# A nanobody against the strand surface of YtxJ

The target was YtxJ, a bacterial redox-active protein of the bacillithiol system.

Target sequence: MNPIDLTERNLPENCYLFKHSTACPVSHGAAEEVKKGSFNLPLYWVNVIQQRDLSNWVAEKYQVKHESPQLILIKENKPVQVWNHREIYLENFTV

Starting nanobody: DVQLVESGGGLVQPGGSLRLSCAASESPVSDYMMAWYRQGPGEQRELVAVIYKDDDLYYADSVKGRFTISRDNAKNMVYLLMSNLRPEDTAVYYCNRLFGKPWGQGTQVTVSS

In silico complex, binder last:
Amino acid sequence: MNPIDLTERNLPENCYLFKHSTACPVSHGAAEEVKKGSFNLPLYWVNVIQQRDLSNWVAEKYQVKHESPQLILIKENKPVQVWNHREIYLENFTV
Amino acid sequence: DVQLVESGGGLVQPGGSLRLSCAASESPVSDYMMAWYRQGPGEQRELVAVIYKDDDLYYADSVKGRFTISRDNAKNMVYLLMSNLRPEDTAVYYCNRLFGKPWGQGTQVTVSS
Repeated sequence: MNPIDLTERNLPENCYLFKHSTACPVSHGAAEEVKKGSFNLPLYWVNVIQQRDLSNWVAEKYQVKHESPQLILIKENKPVQVWNHREIYLENFTV
Repeated sequence: DVQLVESGGGLVQPGGSLRLSCAASESPVSDYMMAWYRQGPGEQRELVAVIYKDDDLYYADSVKGRFTISRDNAKNMVYLLMSNLRPEDTAVYYCNRLFGKPWGQGTQVTVSS
């Protein structure tokens, strides 16, 4: 699954949003798991260090406590599931 | 931190209705996004319905049009009204904050003729 870089404050009503960082082994492992995934919705990707304003916007918009790494499932423009840190494994992504 | 207790489960015939209750204490339910989950025999726990802080609602596709989530802030209660119940709705139902842990004991719903 090829992620889409988040570049502006706009997300589809139905998507996944992955928050990542290059500074942490847990984030690297989570990134590898997310890339292996087969998602039926678009997968968006935001770097929590280099794109802090966009990352903060996601937390504000959806009212989801910021974590990194973090995967958020958004349906009907609302958060419906979140996986934080070591919860990010392929077997946990199937809704 | 909010403390939650589920009740109202039972045995009901297919096509029947049942209302589950979630009594909250220690914190107002209005401070949280509140959700119902369920876990059927041998299945993983799945999200059923959510009521968000702004009162927007989300329902899983399997229950849309049959289930209604609501809350009563004055009584500090969250409800799940289940209508037109099917055998596949048989599960233990849990109330929690959306993304919350830990899980309570839940309340058993059994739909059988």

The site centred on the target's strand residues K78 to N84, flanked by K75, E76, Q63 and E87. The nanobody approached it with its CDR2 and CDR3 loops and nearby framework. Numbering is sequential along each chain and follows no antibody scheme.

All structures and binding changes here were computed predictions, and none was measured. Each mutant was compared with the parent sequence, meaning the best design up to that point.

## CDR1 and CDR2 along the target strands

The first mutant combined M33A in CDR1 with Y58L in CDR2. M33 had only grazed the target's Q63, while Y58 lay against the target's K75, E76 and V80. The pair ranked far worse, with no reliable binding pose. Both side chains had shrunk, so lost packing was plausible, but neither change could be blamed separately.

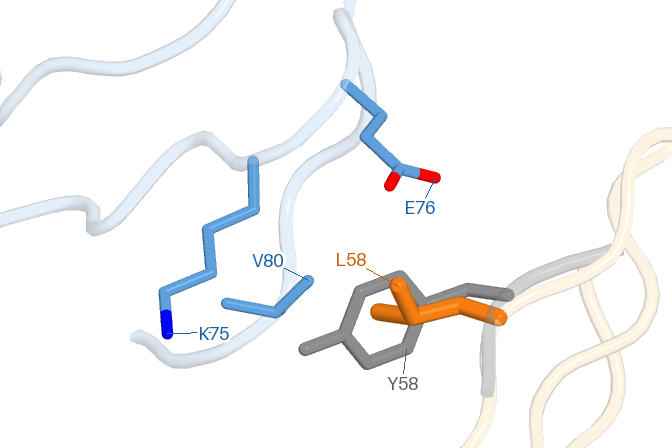
Y58L beside target K75, E76 and V80, with the old side chain gray, the new one orange and target residues blue. Throughout, dashed lines are the polar contacts of just the one model drawn; only those that persist from model to model count as bonds in the text.

Y52T replaced a CDR2 tyrosine that rested on the target's K78 and P79 and hydrogen-bonded to the P79 backbone. Computed binding dropped sharply, and the complex could not be placed with confidence. Threonine kept a hydroxyl but probably lacked the reach and flat surface to use it in the same way.

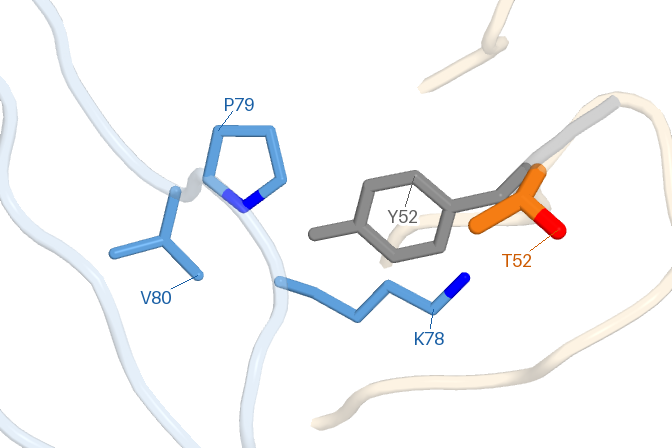
Y52T, overlaid on the parent's pose, near target K78, P79 and V80.

Y58R put a positive charge where the ring had met the target's K75, E76 and V80. This mutant ranked about level with the parent sequence and was not kept. Arginine retained the V80 contact and formed a salt bridge with E76, while the binder's M33 and K53 gained contacts with target Q63. However, the binder's K64 lost its own bridge to E76 and L47 left V80, so gains and losses seemed to cancel.

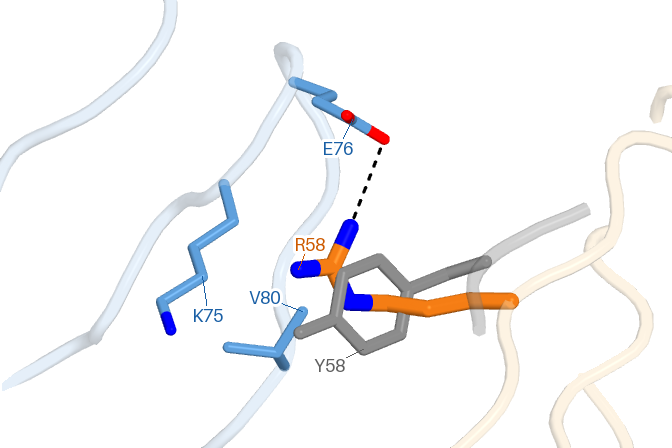
Y58R with target K75, E76 and V80.

Y52N offered an amide in place of the tyrosine on the target's K78 and P79. It came out far behind in the prediction, without a dependable pose. Asparagine can donate a hydrogen bond, but it was probably too short to reproduce the tyrosine's packing and backbone contact.

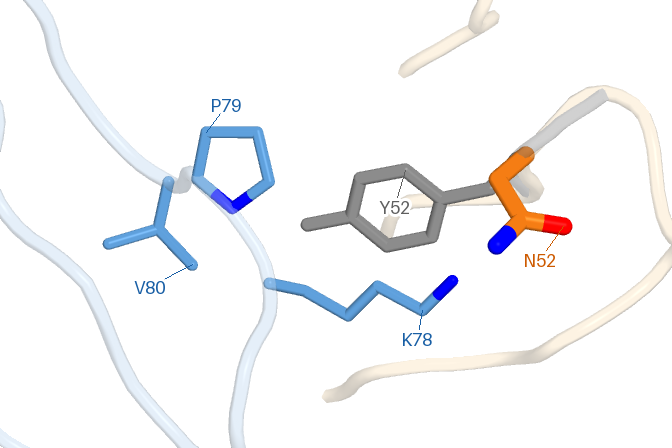
Y52N, overlaid on the parent's pose, near target K78, P79 and V80.

M33L exchanged the methionine that brushed the target's Q63 for a branched residue of similar size. Predicted affinity decreased greatly, and no convincing complex emerged. So faint a contact did not explain this; methionine's flexible, unbranched shape may have mattered to the fit.

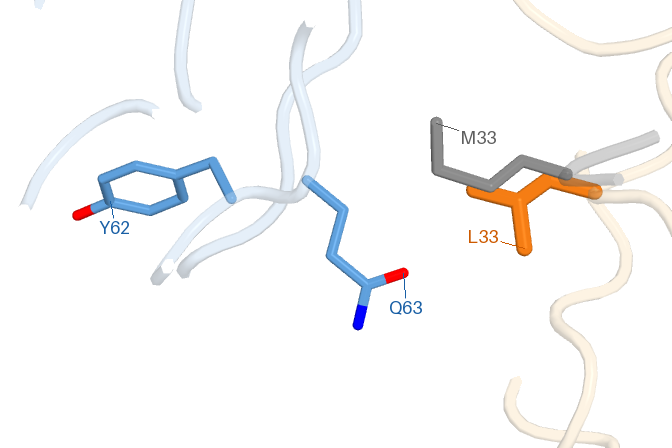
M33L near target Y62 and Q63.

## CDR3 and CDR2 around P79 to V82

L98I and F99Y were made together in CDR3. L98 had made only marginal contact with the target's P79 and V80, whereas F99 covered P79 through V82. The mutant ranked better and became the parent sequence.

The pose shifted. I98 now packed against target P79, V80 and V82, and its backbone hydrogen-bonded to Q81 and to the V82 backbone. Y99 moved to target V64 and V82. The binder's M33 settled on Q63 and P79, and its Y37 bonded to Q81, although the salt bridges from binder D54 to K78 and binder K101 to E87 disappeared. A closer fit along the strand probably outweighed those losses, but the credit belonged to the pair.

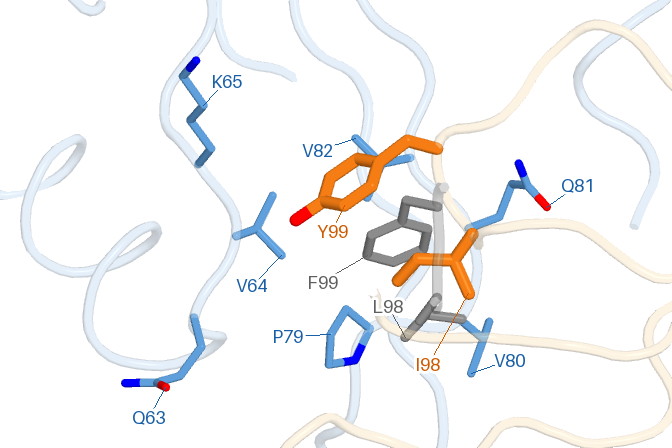
L98I and F99Y with target V64 and the stretch from P79 to V82.

Y52K with Y99I replaced two rings, one on the target's K78 and P79, the other on its V64 and V82. Computed binding went far down, leaving no trustworthy pose. Lysine would have faced the like charge of K78, and the earlier results at 52 made that change a suspect, though Y99I could have contributed.

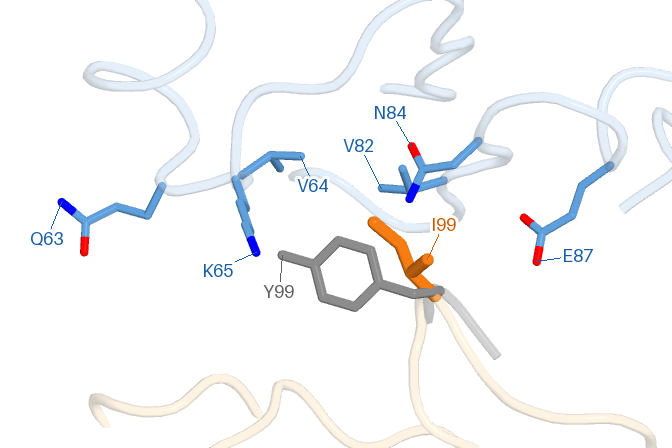
Y99I, overlaid on the parent's pose, near target V64, K65 and V82.

Y99L alone put leucine in place of the tyrosine on target V64 and V82. It ranked worse. Leucine touched only V82, and the binder's I98 lost its packing on that residue. A branched hydrophobic side chain may have sat poorly here and disturbed its neighbour.

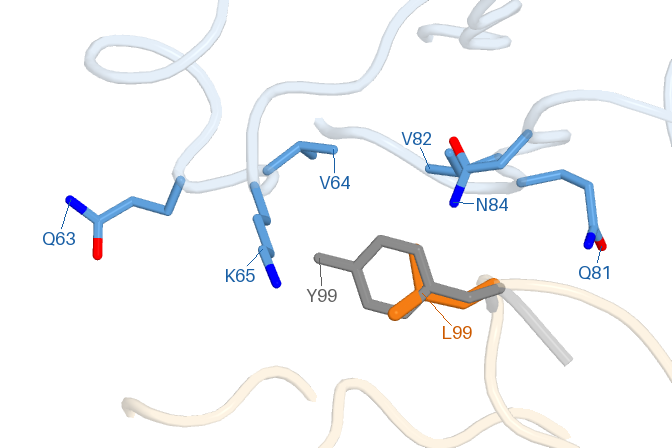
Y99L with target V64, K65 and V82.

I98P altered the residue that packed on target P79, V80 and V82 and hydrogen-bonded through its backbone. The mutant fell far behind, and its pose was uncertain. Proline has no backbone NH and restricts the chain's shape, so it probably disrupted the pairing with the target strand.

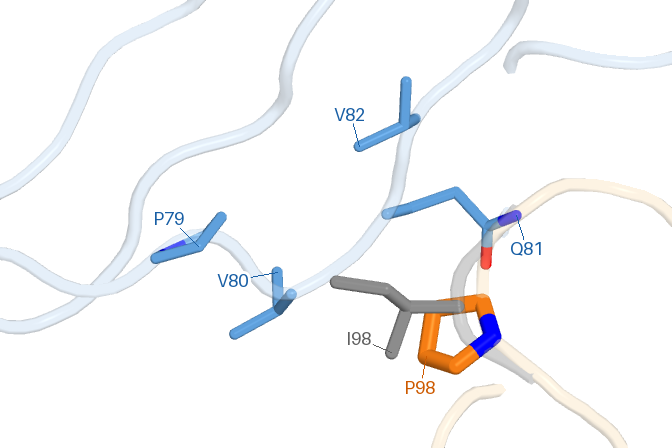
I98P beside target P79, V80, Q81 and V82.

## Position 58 and the CDR3 flank

Y58H placed a smaller, more polar ring where tyrosine met the target's K75, E76 and V80. Predicted affinity decreased. Histidine touched the same residues, and the binder's D56 even regained packing on target K78. The contacts therefore gave no clear explanation, though histidine may have covered this patch less well.

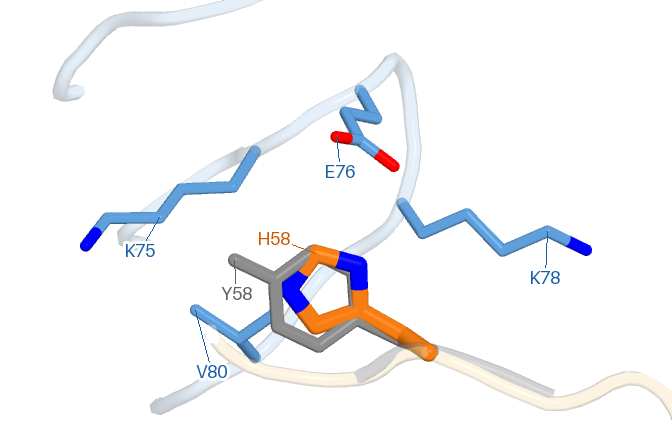
Y58H with target K75, E76, K78 and V80.

Y58F removed the hydroxyl from that same tyrosine, while K101R replaced a CDR3 lysine that now hardly reached the target's E87 and N92. Together they came out ahead in the prediction, and both were carried forward. F58 preserved the ring's contacts. R101 packed against target E87, L90 and E91 and formed a salt bridge with E91. Elsewhere, binder Q44 lost a hydrogen bond to T94, and I98 lost its packing on V82. Arginine's reach toward the acidic patch was a plausible reason for the gain, but neither change was tested alone.

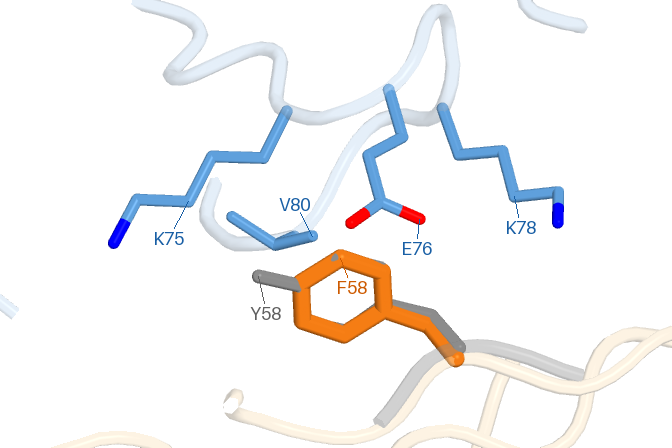
Y58F with target K75, E76, K78 and V80.

V29F changed a CDR1 residue with no steady target contact, and the accompanying G100V changed a CDR3 glycine that skimmed the target's Q81. Computed binding went down. F29 remained out of steady contact, while V100 packed on target Q81, W83 and E87 and made a backbone hydrogen bond with V82. The binder's Y37 lost its bond to the V80 backbone, and R101 lost packing on E87 and E91. The new contacts may have come at the expense of existing ones.

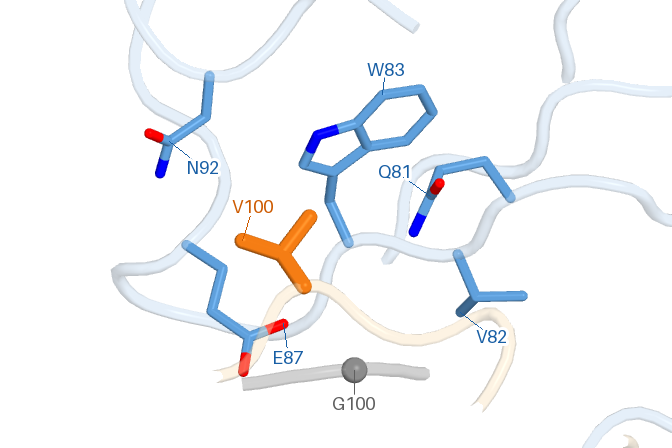
G100V among target Q81, V82, W83 and E87.

## CDR1 and CDR2 near K78 and P79

Y52M and L57Q changed the tyrosine on target K78 and P79 and a leucine whose backbone hydrogen-bonded to K78. The mutant ranked far worse and yielded no credible pose. Methionine lacked both ring and hydroxyl, which fitted the pattern at 52, but the effect of L57Q remained unknown.

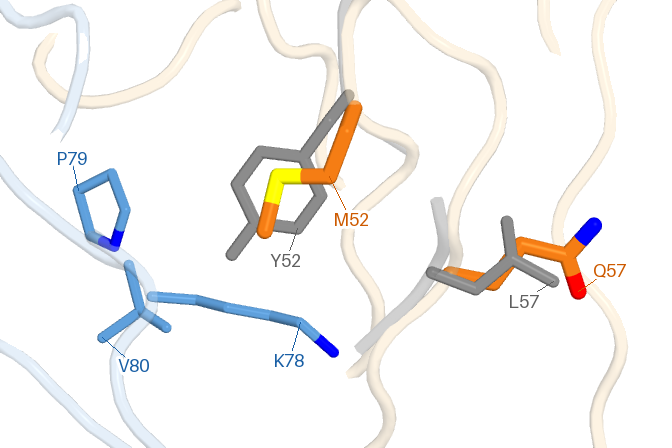
Y52M and L57Q, overlaid on the parent's pose, near target K78, P79 and V80.

M33S shortened the methionine that by now lay against the target's Q63 and P79. Predicted affinity fell steeply, with no settled arrangement of the complex. Serine probably could not fill that space. Since leucine had also fared badly, shape appeared to matter along with hydrophobicity.

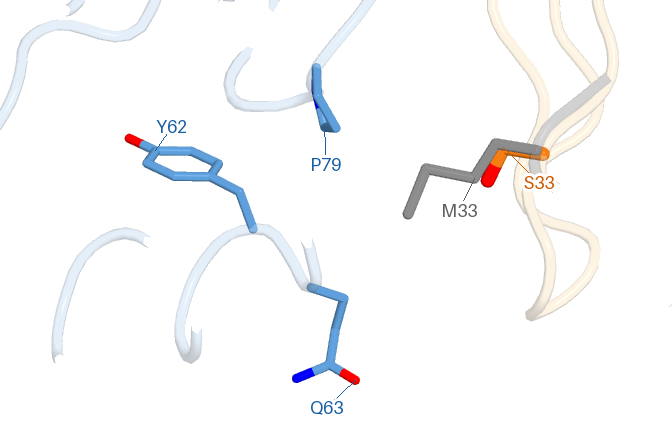
M33S, overlaid on the parent's pose, near target Y62, Q63 and P79.

Y52E with F58G removed both CDR2 rings, which had covered target K78 and P79 and target K75, E76 and V80, respectively. This mutant came out far behind and could not be positioned reliably. Any attraction between glutamate and K78 seemed insufficient to offset so much lost packing, though the two changes could not be separated.

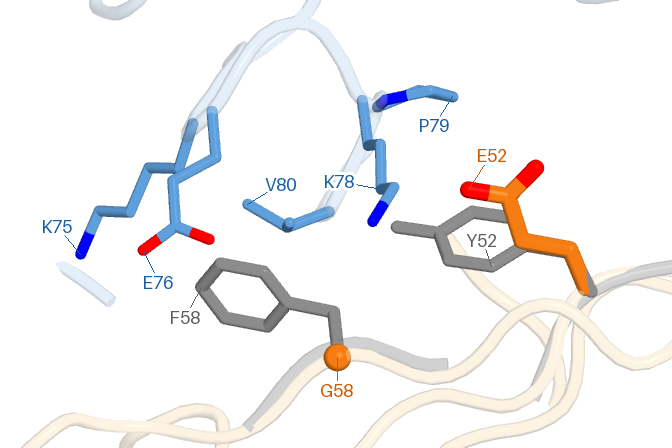
Y52E and F58G, overlaid on the parent's pose, with target K75, E76, K78, P79 and V80.

## CDR3 beside V82

G100V was then made alone, again replacing the glycine that skimmed target Q81. Computed binding was essentially unchanged, and the parent sequence stayed. Valine bonded to the V82 backbone and packed on target W83 and E87, but the binder's Y37 lost contacts with V80 and Q81, and R101 lost packing on E87. This looked like an even trade, suggesting that the earlier decline involved V29F, alone or in combination.

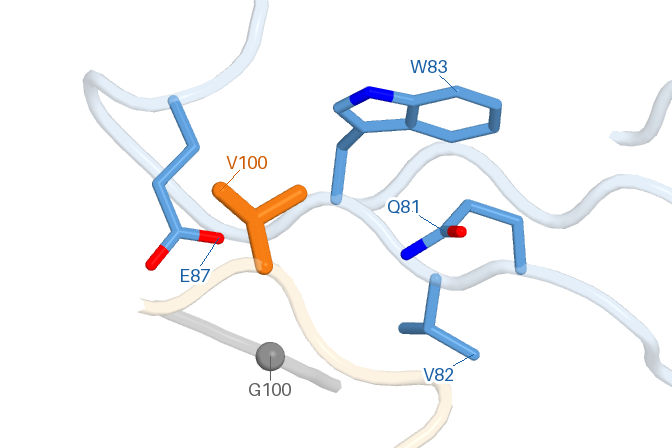
G100V with target Q81, V82, W83 and E87.

I98Y and Y99V changed the isoleucine on target P79 and V80 and the tyrosine on V64 and V82, which by then also bonded to the target's K65 backbone. The pair ranked far worse, with no well-defined pose. A bulky ring at 98 may have crowded the backbone pairing, although valine at 99 could also have been responsible.

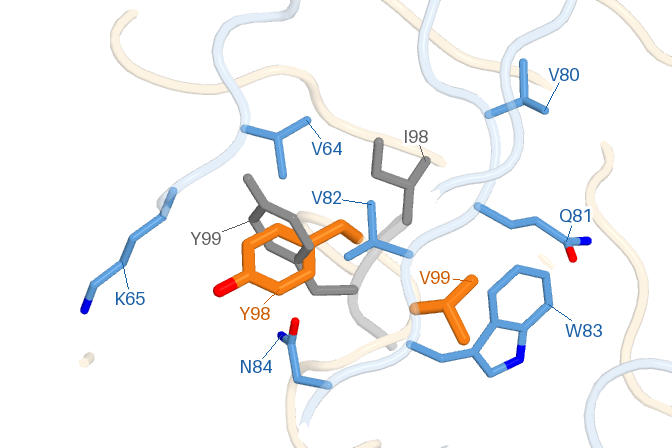
I98Y and Y99V near target V64, K65, V80, Q81 and V82.

Y99D put a short, acidic side chain in place of that same tyrosine on target V64, K65 and V82. Predicted affinity increased, and the change was kept. D99 touched only V82, but I98 regained its packing there. R101 added a hydrogen bond to the V82 backbone and a salt bridge with target E87, while losing packing on E91. Leucine at 99 had also touched only V82 yet ranked worse, so aspartate probably helped by letting its neighbours settle. No salt bridge to the nearby K65 appeared.

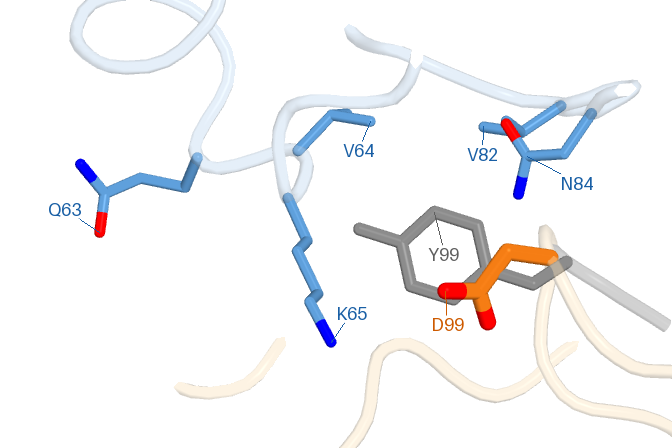
Y99D with target V64, K65, V82 and N84.

## What the predictions favor on this surface

The best design carried Y58F, L98I, F99D and K101R. It ranked far better than the starting nanobody, and its predicted interface was moderately confident.

Final sequence: DVQLVESGGGLVQPGGSLRLSCAASESPVSDYMMAWYRQGPGEQRELVAVIYKDDDLFYADSVKGRFTISRDNAKNMVYLLMSNLRPEDTAVYYCNRIDGRPWGQGTQVTVSS

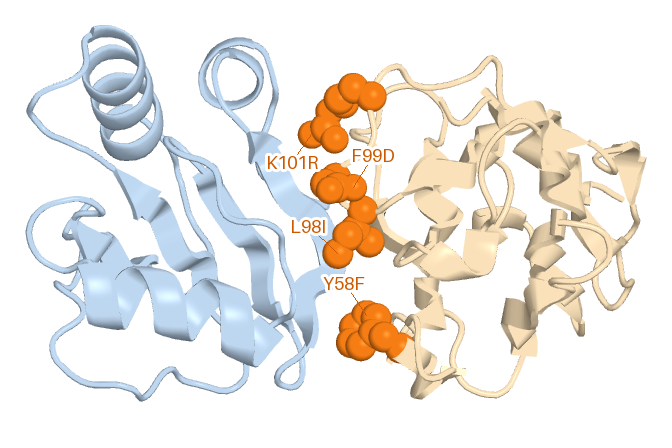
The whole final complex, with the target pale blue, the binder pale orange and side chains that differ from the start as orange spheres.

The predictions favored a binder that followed the target's strand from P79 to V82, with isoleucine at 98 supplying hydrophobic packing and backbone hydrogen bonds. Framework Y37, L47 and V50 added contacts around target V80. Y52 and M33, both against target P79, were the residues to preserve, since every mutant that altered either ranked far worse.

Position 58 suited phenylalanine or tyrosine over target V80, with arginine tolerated and histidine behind. Position 99 needed no ring and favored aspartate over tyrosine, with leucine behind both. Complementary charges bordered the interface: binder D56 met target K78, binder K64 met E76, and binder R101 met E87 and E91.

The predictions argued against proline at 98 and against replacing Y52 or M33, and they showed no benefit from valine at 100, where new contacts displaced existing ones.